# Designing a nanobody against a Thermogutta DUF2019 protein

The target is a DUF2019 domain-containing protein from Thermogutta sp.

Target sequence: MEINDLEKLVQDYRTAALQTGLWNDAENANQAHDRLHKLYKILRTTPEGQEAISRLMADSDPYVRLWAASHSLFWKPDDARKVLEQIAACGGLLGFDAEMVLKEFDAGRLTFDY

Starting nanobody, numbered sequentially: QVQLQESGGGLVQPGGSLRLSCAASGRTLSTDDMSWFRQAPGKEREFVAVADWRYGSTFYADSVQGRFTVSRDDAKNTVYLQMNSLKPEDTAVYYCAILKEPSPINPIDYWGQGTQVTVSA

Modelled complex:
């Protein structure tokens, strides 16, 4: 994967992840979910794509951190778990999502292969 | 087609209580994650509460924590929002919503019609 292609894909991933939090407009937020999933499926196929997602676990936006950690569970589980536990402790809808991701992962039911 | 209908709204004095109901047709709620949102005039819709079907976990917005309780009655295909110690800032249209499967980080799949709650002296 070319570095310029990687940087574009990661920026698009970040933008889509942020937009999933705009649930005032469910159609737009659901379209962002679809875009994010497609970008994740591309990025997950290489070590550099996986690492690029994992760097976003330190992002300033909580929805970006939530998605980056949820995806990174499959290649950096210890780091991703810490991030998800921190988000879960904050409560609210984000905290609910983080807790469910961890529970589904621990149960062996979490998948992004759809 | 899935339809969600909220009821139980009304006019209440500060400190009062209301119980909102959300009934579904075309879908069984017992295996759905359900959320409550609210929207005051001229404001963005905001999260209130969510209930998980599999683990029974509940989460609340900070502004309602300790005052609101979400519950469900699977036999009636209905979820409830018990609202106690109501304040004028709780005035809004309240919506229930079903989260979209199959991901635990679920977008909203369906919105209800909304029910008005007004808290005033």
């Amino acid at each position: 994967m070319e570095i310029n292609d990687l940087e574009k894909l990661v920026q698009d991933y970040r933008t889509a992840a942020l937009q999933t939090g705009l649930w005032n407009d469910a159609e737009n937020a659901n379209q962002a979910h679809d875009r994010l999933h497609k970008l994740y499926k591309i990025l997950r196929t290489t070590p550099e794509g996986q690492e690029a997602i994992s760097r976003l676990m330190a992002d300033s936006d909580p929805y970006v951190r939530l998605w980056a950690a949820s995806h990174s569970l499959f290649w950096k589980p210890d780091d991703a778990r810490k991030v998800l536990e921190q988000i879960a402790a904050c409560g609210g809808l984000l905290g609910f999502d983080a807790e469910m991701v961890l529970k589904e992962f621990d149960a062996g039911r979490l998948t992004f292969d759809y | 087609q899935v339809q969600l209908q909220e009821s139980g709204g009304g006019l209440v004095q500060p400190g009062g209580s209301l119980r909102l109901s959300c009934a579904a047709s075309g879908r069984t709620l017992s295996t759905d994650d359900m959320s409550w949102f609210r929207q005051a005039p001229g404001k963005e819709r905001e999260f209130v509460a969510v209930a998980d079907w599999r683990y029974g976990s509940t989460f609340y917005a900070d502004s309602v924590q300790g005052r609101f309780t979400v519950s469900r009655d699977d036999a009636k295909n209905t979820v409830y929002l018990q609202m106690n110690s109501l304040k004028p800032e709780d005035t809004a249209v309240y919506y229930c919503a079903i989260l979209k499967e199959p991901s635990p980080i679920n977008p909203i799949d369906y919105w209800g019609q909304g029910t008005q709650v007004t808290v005033s002296a």

Every structure and outcome here is a computed prediction, untested by experiment.

## CDR3 and the edge of CDR2

Does P102Y+S103G+P104A weaken binding relative to the reference, initially the starting nanobody? In CDR3, Pro102 touches target Tyr114, Ser103 grazes Trp67 and Tyr114, and Pro104 rests on Met100, Val101 and Leu110.

Prediction: Yes, binding is weaker. No reliable pose emerges, so contacts cannot explain why. The reference stays until a mutant beats it.

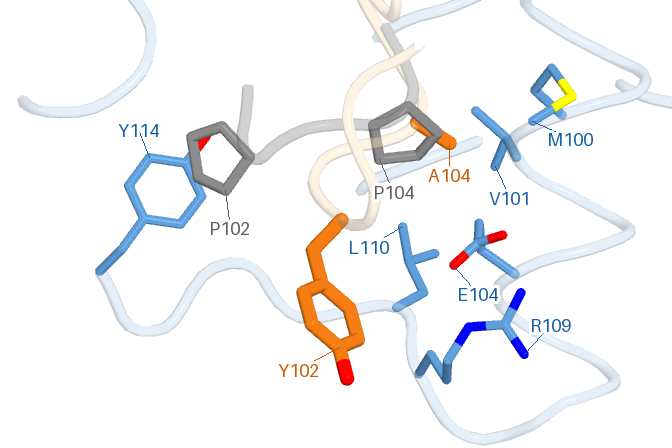
P104A and P102Y near target Met100, Val101 and Tyr114, with old side chains gray, new ones orange and target residues blue. These views use one predicted model apiece and draw its polar contacts as dashes; only those that persist from model to model count as bonds in the text.

How does Y55E+S103F+I105L affect affinity? CDR2's Tyr55 contacts target Met100 and Lys103 and hydrogen-bonds to Glu104 and Arg109. Binder Ser103 makes little contact, while Ile105 nestles against target Leu66, Trp67, Asp97 and Val101.

Prediction: Affinity decreases. The pose is uncertain, but glutamate may be unwelcome beside target Glu104.

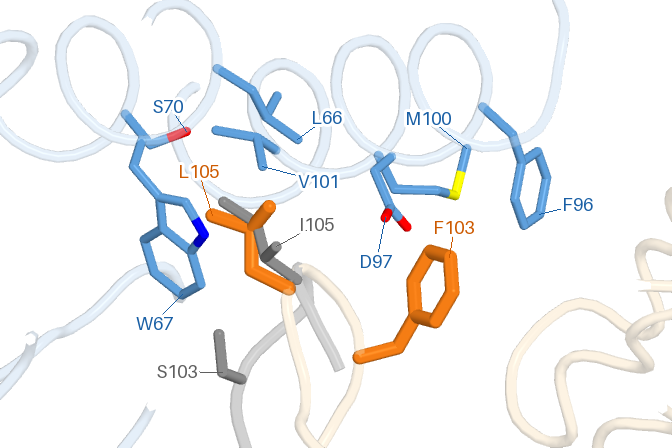
I105L and S103F near target Leu66, Trp67 and Val101.

How does R54K+Y55R+S103Q+P107N stack up against the reference? Besides replacing binder Tyr55 and Ser103, it alters Arg54, salt-bridged to target Glu104, and Pro107, which touches target His33.

Prediction: Behind it, with no dependable pose. Losing the aromatic ring over target Met100 could contribute.

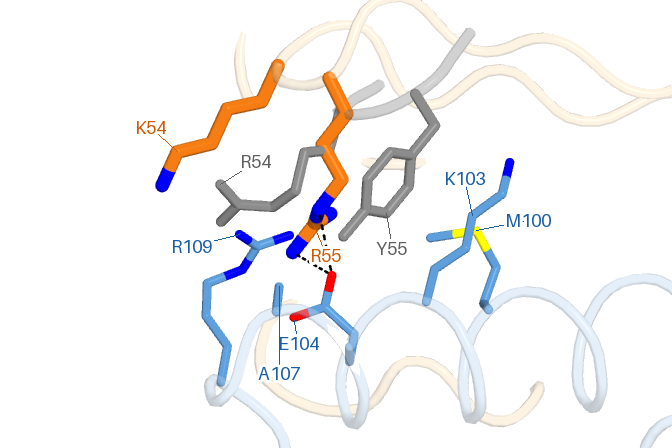
Y55R and R54K near target Met100, Glu104 and Arg109.

Before ordering P104D+N106S+I108Q, should we expect it to hurt binding? Binder Pro104 covers target Met100 and Val101, Asn106 brushes His33 and Asp97, and Ile108's backbone hydrogen-bonds to Asn30.

Prediction: Yes, binding suffers badly. No placement is convincing, though burying aspartate against nonpolar side chains is usually costly.

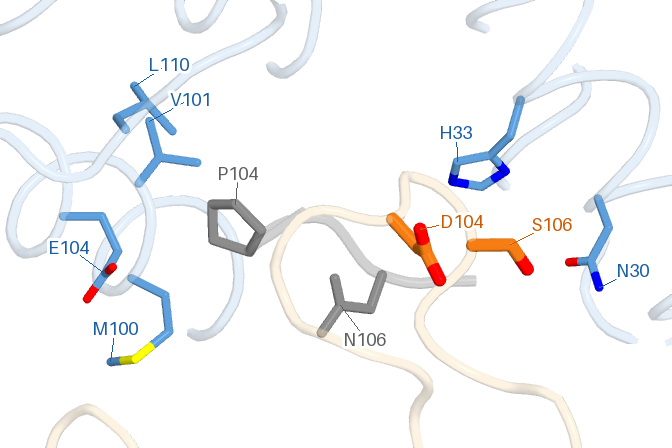
P104D and N106S overlaid on the reference pose, near target His33, Met100 and Val101.

Is W53G+P104V+N106P deleterious? Binder Trp53 has no lasting target contact, Pro104 lies on the target's Met100 patch, and Asn106 skims its Asp97.

Prediction: Yes, deleterious, and the pose is unresolved. Adding glycine and moving a proline might disturb the loops' shapes.

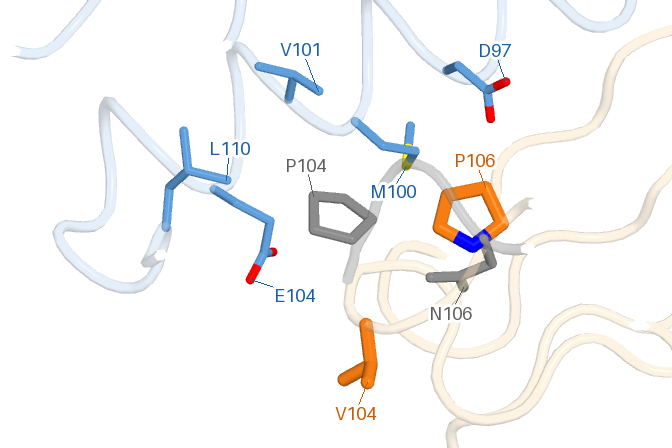
P104V and N106P overlaid on the reference pose, near target Asp97, Met100 and Val101.

## Around target Phe96 and His33

Does D33E+S57T+I108F make a weaker binder? CDR1's Asp33 leans on target Phe96, CDR2's Ser57 hydrogen-bonds to Lys103, and Ile108's backbone bonds to Asn30.

Prediction: Yes, much weaker, without a trustworthy pose. A backbone bond needs no particular side chain, but a bulky ring could push it out of reach.

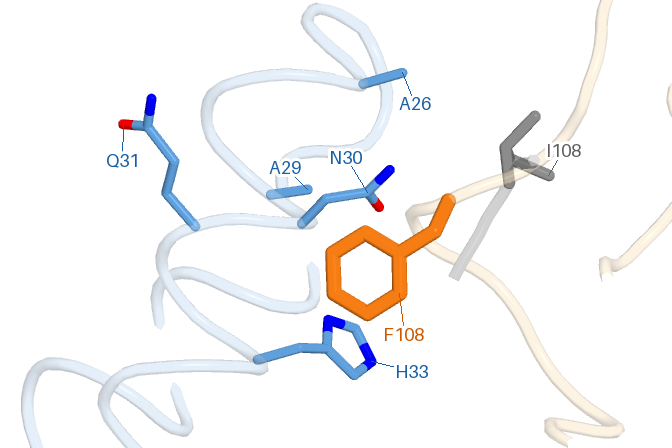
I108F overlaid on the reference pose, near target Ala26, Ala29 and Asn30.

What does V50Y+R54W+S103F do to affinity? Binder Val50 sits against target Phe96, Arg54 pairs with Glu104, and Ser103 lies at the fringe of Trp67.

Prediction: Affinity decreases. The pose is unclear; three added aromatics may crowd the interface, and tryptophan cannot form the salt bridge.

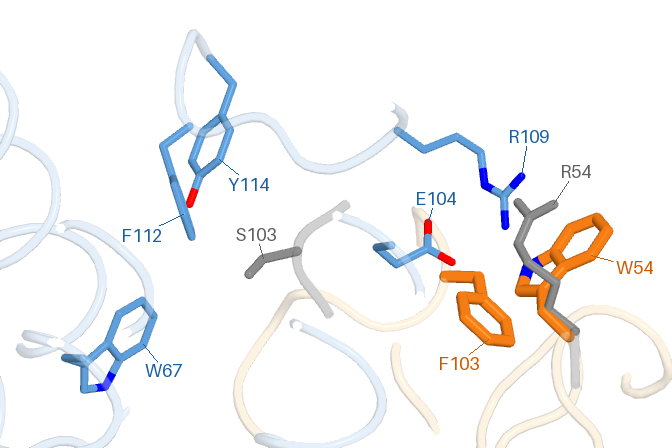
S103F and R54W overlaid on the reference pose, near target Trp67, Glu104 and Tyr114.

Where does P102G+N106D+P107V stand against the reference? Binder Pro102 meets target Tyr114, Asn106 grazes Asp97, and Pro107 touches His33.

Prediction: Roughly level, so the reference stays. Binder Gly102 nearly loses target Tyr114, Val107 keeps His33, and Asp106 gains a backbone hydrogen bond with Asp97 while bringing like charges together. Binder Lys100 also forms a salt bridge with target Asp34, while some packing on Phe96 disappears. Gains and losses seem to cancel.

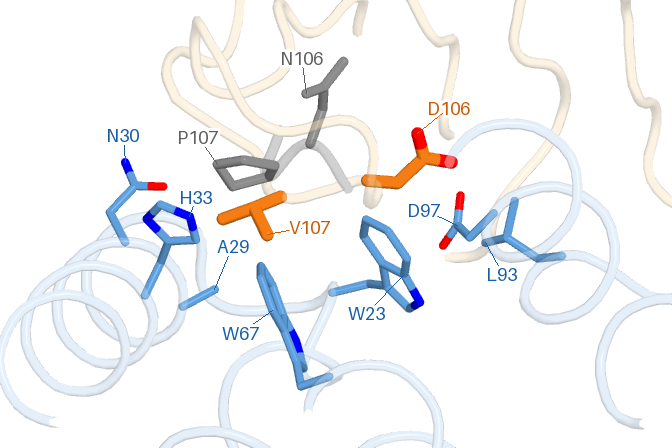
N106D and P107V near target His33 and Asp97.

Would ordering S57D+P104V+I105Y+P107D cost us binding? Binder Ser57 bonds to target Lys103, while Pro104, Ile105 and Pro107 cover Met100, Trp67 and His33, respectively.

Prediction: Yes, binding suffers. No firm pose results, but tyrosine may be too large for isoleucine's niche.

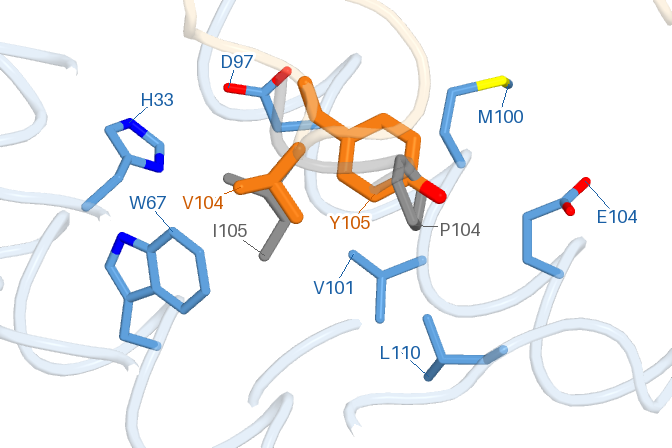
I105Y and P104V near target Trp67, Met100 and Val101.

Is I105V+N106R+I108F harmful to binding? Binder Ile105 fits against target Leu66, Trp67 and Val101, Asn106 skims Asp97, and Ile108's backbone holds Asn30.

Prediction: Yes, harmful, with the pose in doubt. Smaller, larger and differently branched replacements for binder Ile105 have all accompanied losses, suggesting a shape-specific fit.

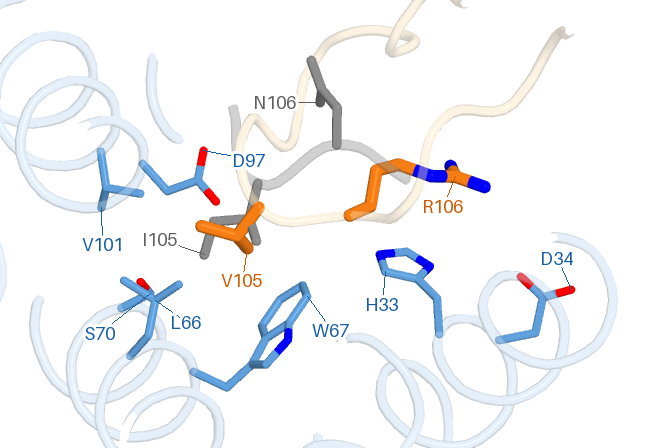
I105V and N106R near target Leu66, Trp67 and Asp97.

## Both loops at target Met100

Does A51W+Y55S+P102F weaken binding? Binder Ala51 makes no stable target contact, Tyr55 spans target Met100 and Glu104, and Pro102 touches Tyr114.

Prediction: Yes, it is weaker. The pose is unreliable, though serine probably cannot replace tyrosine's broad packing surface.

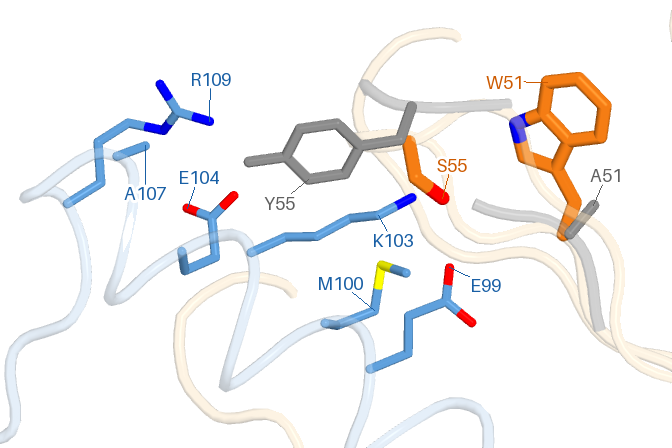
Y55S and A51W overlaid on the reference pose, near target Met100, Lys103 and Glu104.

How does affinity respond to D52I+P104I+I108Y? CDR2's Asp52 contacts target Phe96 and Met100, Pro104 also meets Met100, and Ile108's backbone bonds to Asn30.

Prediction: Affinity decreases. No pose is well supported; all three swaps add bulk where room may be scarce.

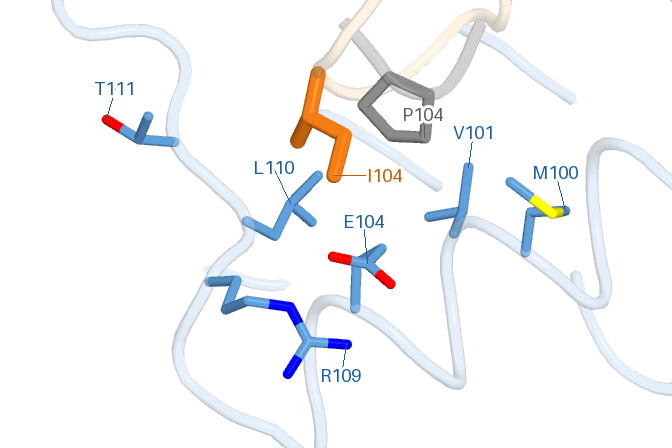
P104I near target Met100, Val101 and Leu110.

How does Y55D+S57T+I108W compare with the reference? These binder positions hydrogen-bond to target Glu104, Lys103 and Asn30, respectively.

Prediction: Far behind it, with no credible pose. Charge repulsion from target Glu104 and crowding near Asn30 are both plausible.

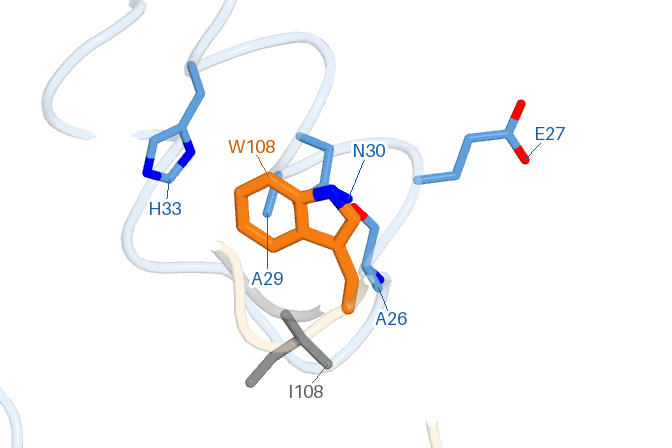
I108W overlaid on the reference pose, near target Ala26, Ala29 and Asn30.

If we order D52S+P102Y+P104A+P107I, will binding suffer? Binder Asp52 and Pro104 share target Met100, while Pro102 touches Tyr114 and Pro107 touches His33.

Prediction: No, it helps greatly, and this mutant becomes the reference. Binder Tyr102 hydrogen-bonds to target Asn30 and packs against His33 and Tyr114. Ile107 reaches Thr20, Ala29, Asn30 and His33; Ala104 keeps Met100 and Val101; Ser52 keeps Phe96.

Broader CDR3 packing probably outweighs CDR2's lost contacts with target Arg109. P102Y and P104A also appeared in the weaker first mutant, so context matters and no single swap earns the credit.

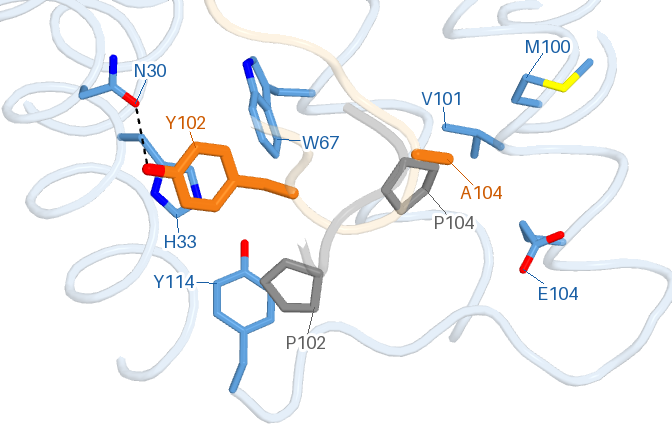
P104A and P102Y near target Asn30, His33, Met100 and Tyr114.

## Around target Phe112 and Thr20

Is V50L+L99V+S103K+I107V deleterious? Binder Val50 now packs against target Leu93 and Phe96, Leu99 grazes Leu93, and Ile107 covers Thr20 through to His33. Binder Ser103 touches target Phe112 and hydrogen-bonds to Thr111's backbone.

Prediction: Yes, severely, and the pose becomes uncertain. Lysine may not fit serine's space, and valine has less reach than isoleucine.

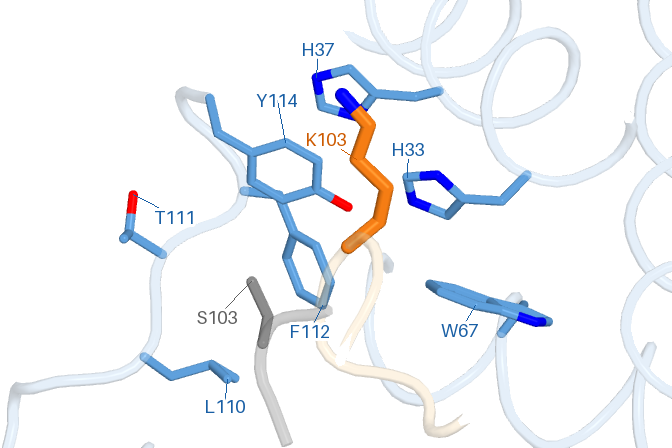
S103K overlaid on the reference pose, near target Thr111, Phe112 and Tyr114.

Does Y102L+S103G+A104V loosen binding? Binder Tyr102 bonds to target Asn30, Ser103 bonds to Thr111, and Ala104 rests on Met100 and Val101.

Prediction: Yes, greatly. Binder Leu102 keeps only target His33, Gly103 makes glancing contacts, and Val104 adds Glu104 and Leu110. Binder Lys100 picks up target Asn30, but Ile108 loses its backbone bond there and Ile107 loses His33. Losing tyrosine and enlarging alanine may shift the loop.

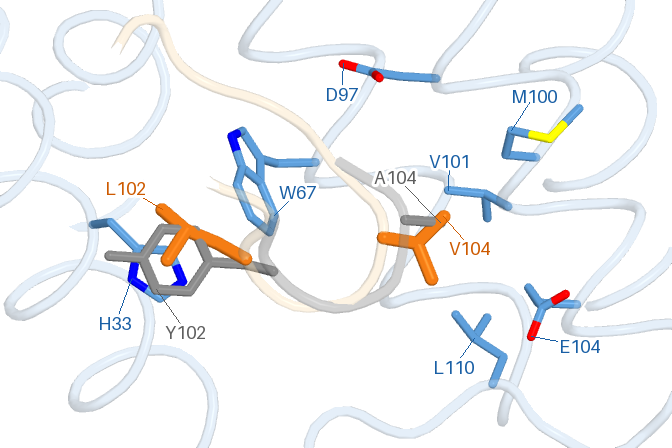
A104V and Y102L near target His33, Met100 and Val101.

What happens to affinity with Y55W+S57D+I107L? Binder Tyr55 lies on target Met100 and Glu104, Ser57 brushes Phe96, and Ile107 contacts Thr20, Ala29, Asn30 and His33.

Prediction: Affinity decreases sharply. Binder Trp55 adds target Lys103, which Asp57 only grazes, while Leu107 loses Ala29 and Asn30. Leucine's branching may fit less well, though these modest changes hardly explain so large a drop.

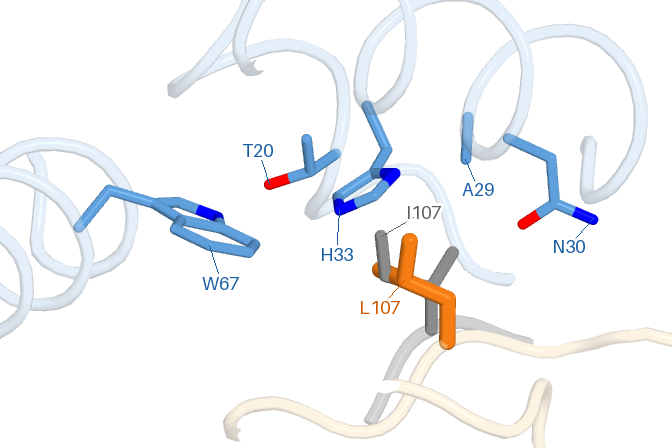
I107L near target Thr20, Ala29, Asn30 and His33.

How does L29I+S57T+S103G fare against the reference? CDR1's Leu29 has no persistent target contact, Ser57 skims target Phe96, and Ser103 engages Thr111 and Phe112.

Prediction: Ahead of it, and all three swaps are kept. Binder Ile29 remains out of steady contact, Thr57 packs against target Phe96, and Gly103 gives up the Thr111 bond. Threonine's extra methyl or glycine's flexibility may help, but both appeared in weaker mutants, so any benefit seems to depend on context.

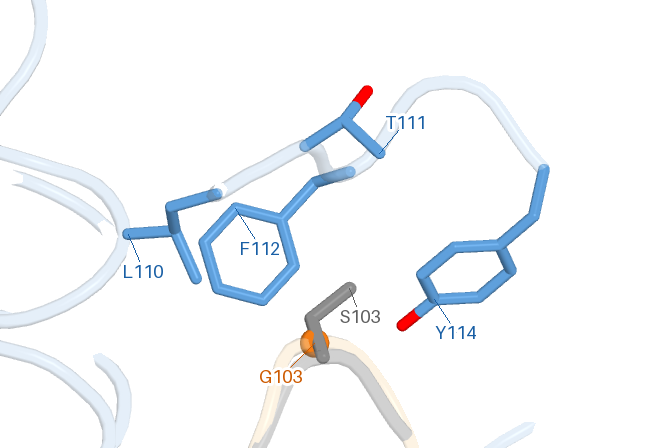
S103G near target Leu110, Thr111, Phe112 and Tyr114.

## What the target wants

The best design carries L29I+D52S+S57T+P102Y+S103G+P104A+P107I and is predicted to bind far better than the start, with a well-defined pose.

Final sequence: QVQLQESGGGLVQPGGSLRLSCAASGRTISTDDMSWFRQAPGKEREFVAVASWRYGTTFYADSVQGRFTVSRDDAKNTVYLQMNSLKPEDTAVYYCAILKEYGAINIIDYWGQGTQVTVSA

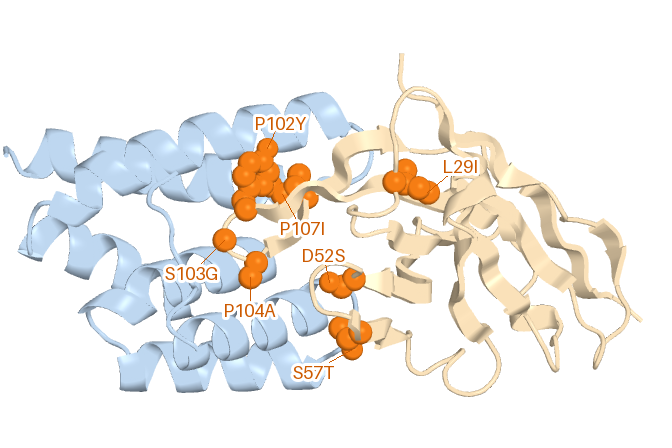
The final complex, with the target pale blue, the binder pale orange and side chains that differ from the start as orange spheres.

The predictions favor a largely nonpolar CDR3, though no swap was tested alone. Binder Tyr102 supplies a ring for target His33 and Tyr114 and a hydrogen bond to Asn30. Small residues suit binder positions 103 and 104, with alanine against target Met100 and Val101. Isoleucine suits binder position 105 against target Leu66 and Trp67, 107 against Thr20, Ala29 and His33, and 108 against Trp23 and Ala26. Binder Asn106 hydrogen-bonds to target Asp97, and Ile108's backbone to Asn30.

In CDR2, they favor compact Val50, Ser52 and Thr57 around target Phe96, and Tyr55 over target Met100 and Glu104. The framework aromatics Phe37, Phe47 and Trp111 cover target Trp23, Gly92 and Leu93.

The predictions argue against bulk at binder positions 103 and 104, charge at 104, aromatics at 108, and replacing Tyr55 or Ile105. Even leucine or valine in place of an interface isoleucine appeared only in mutants predicted to bind more weakly.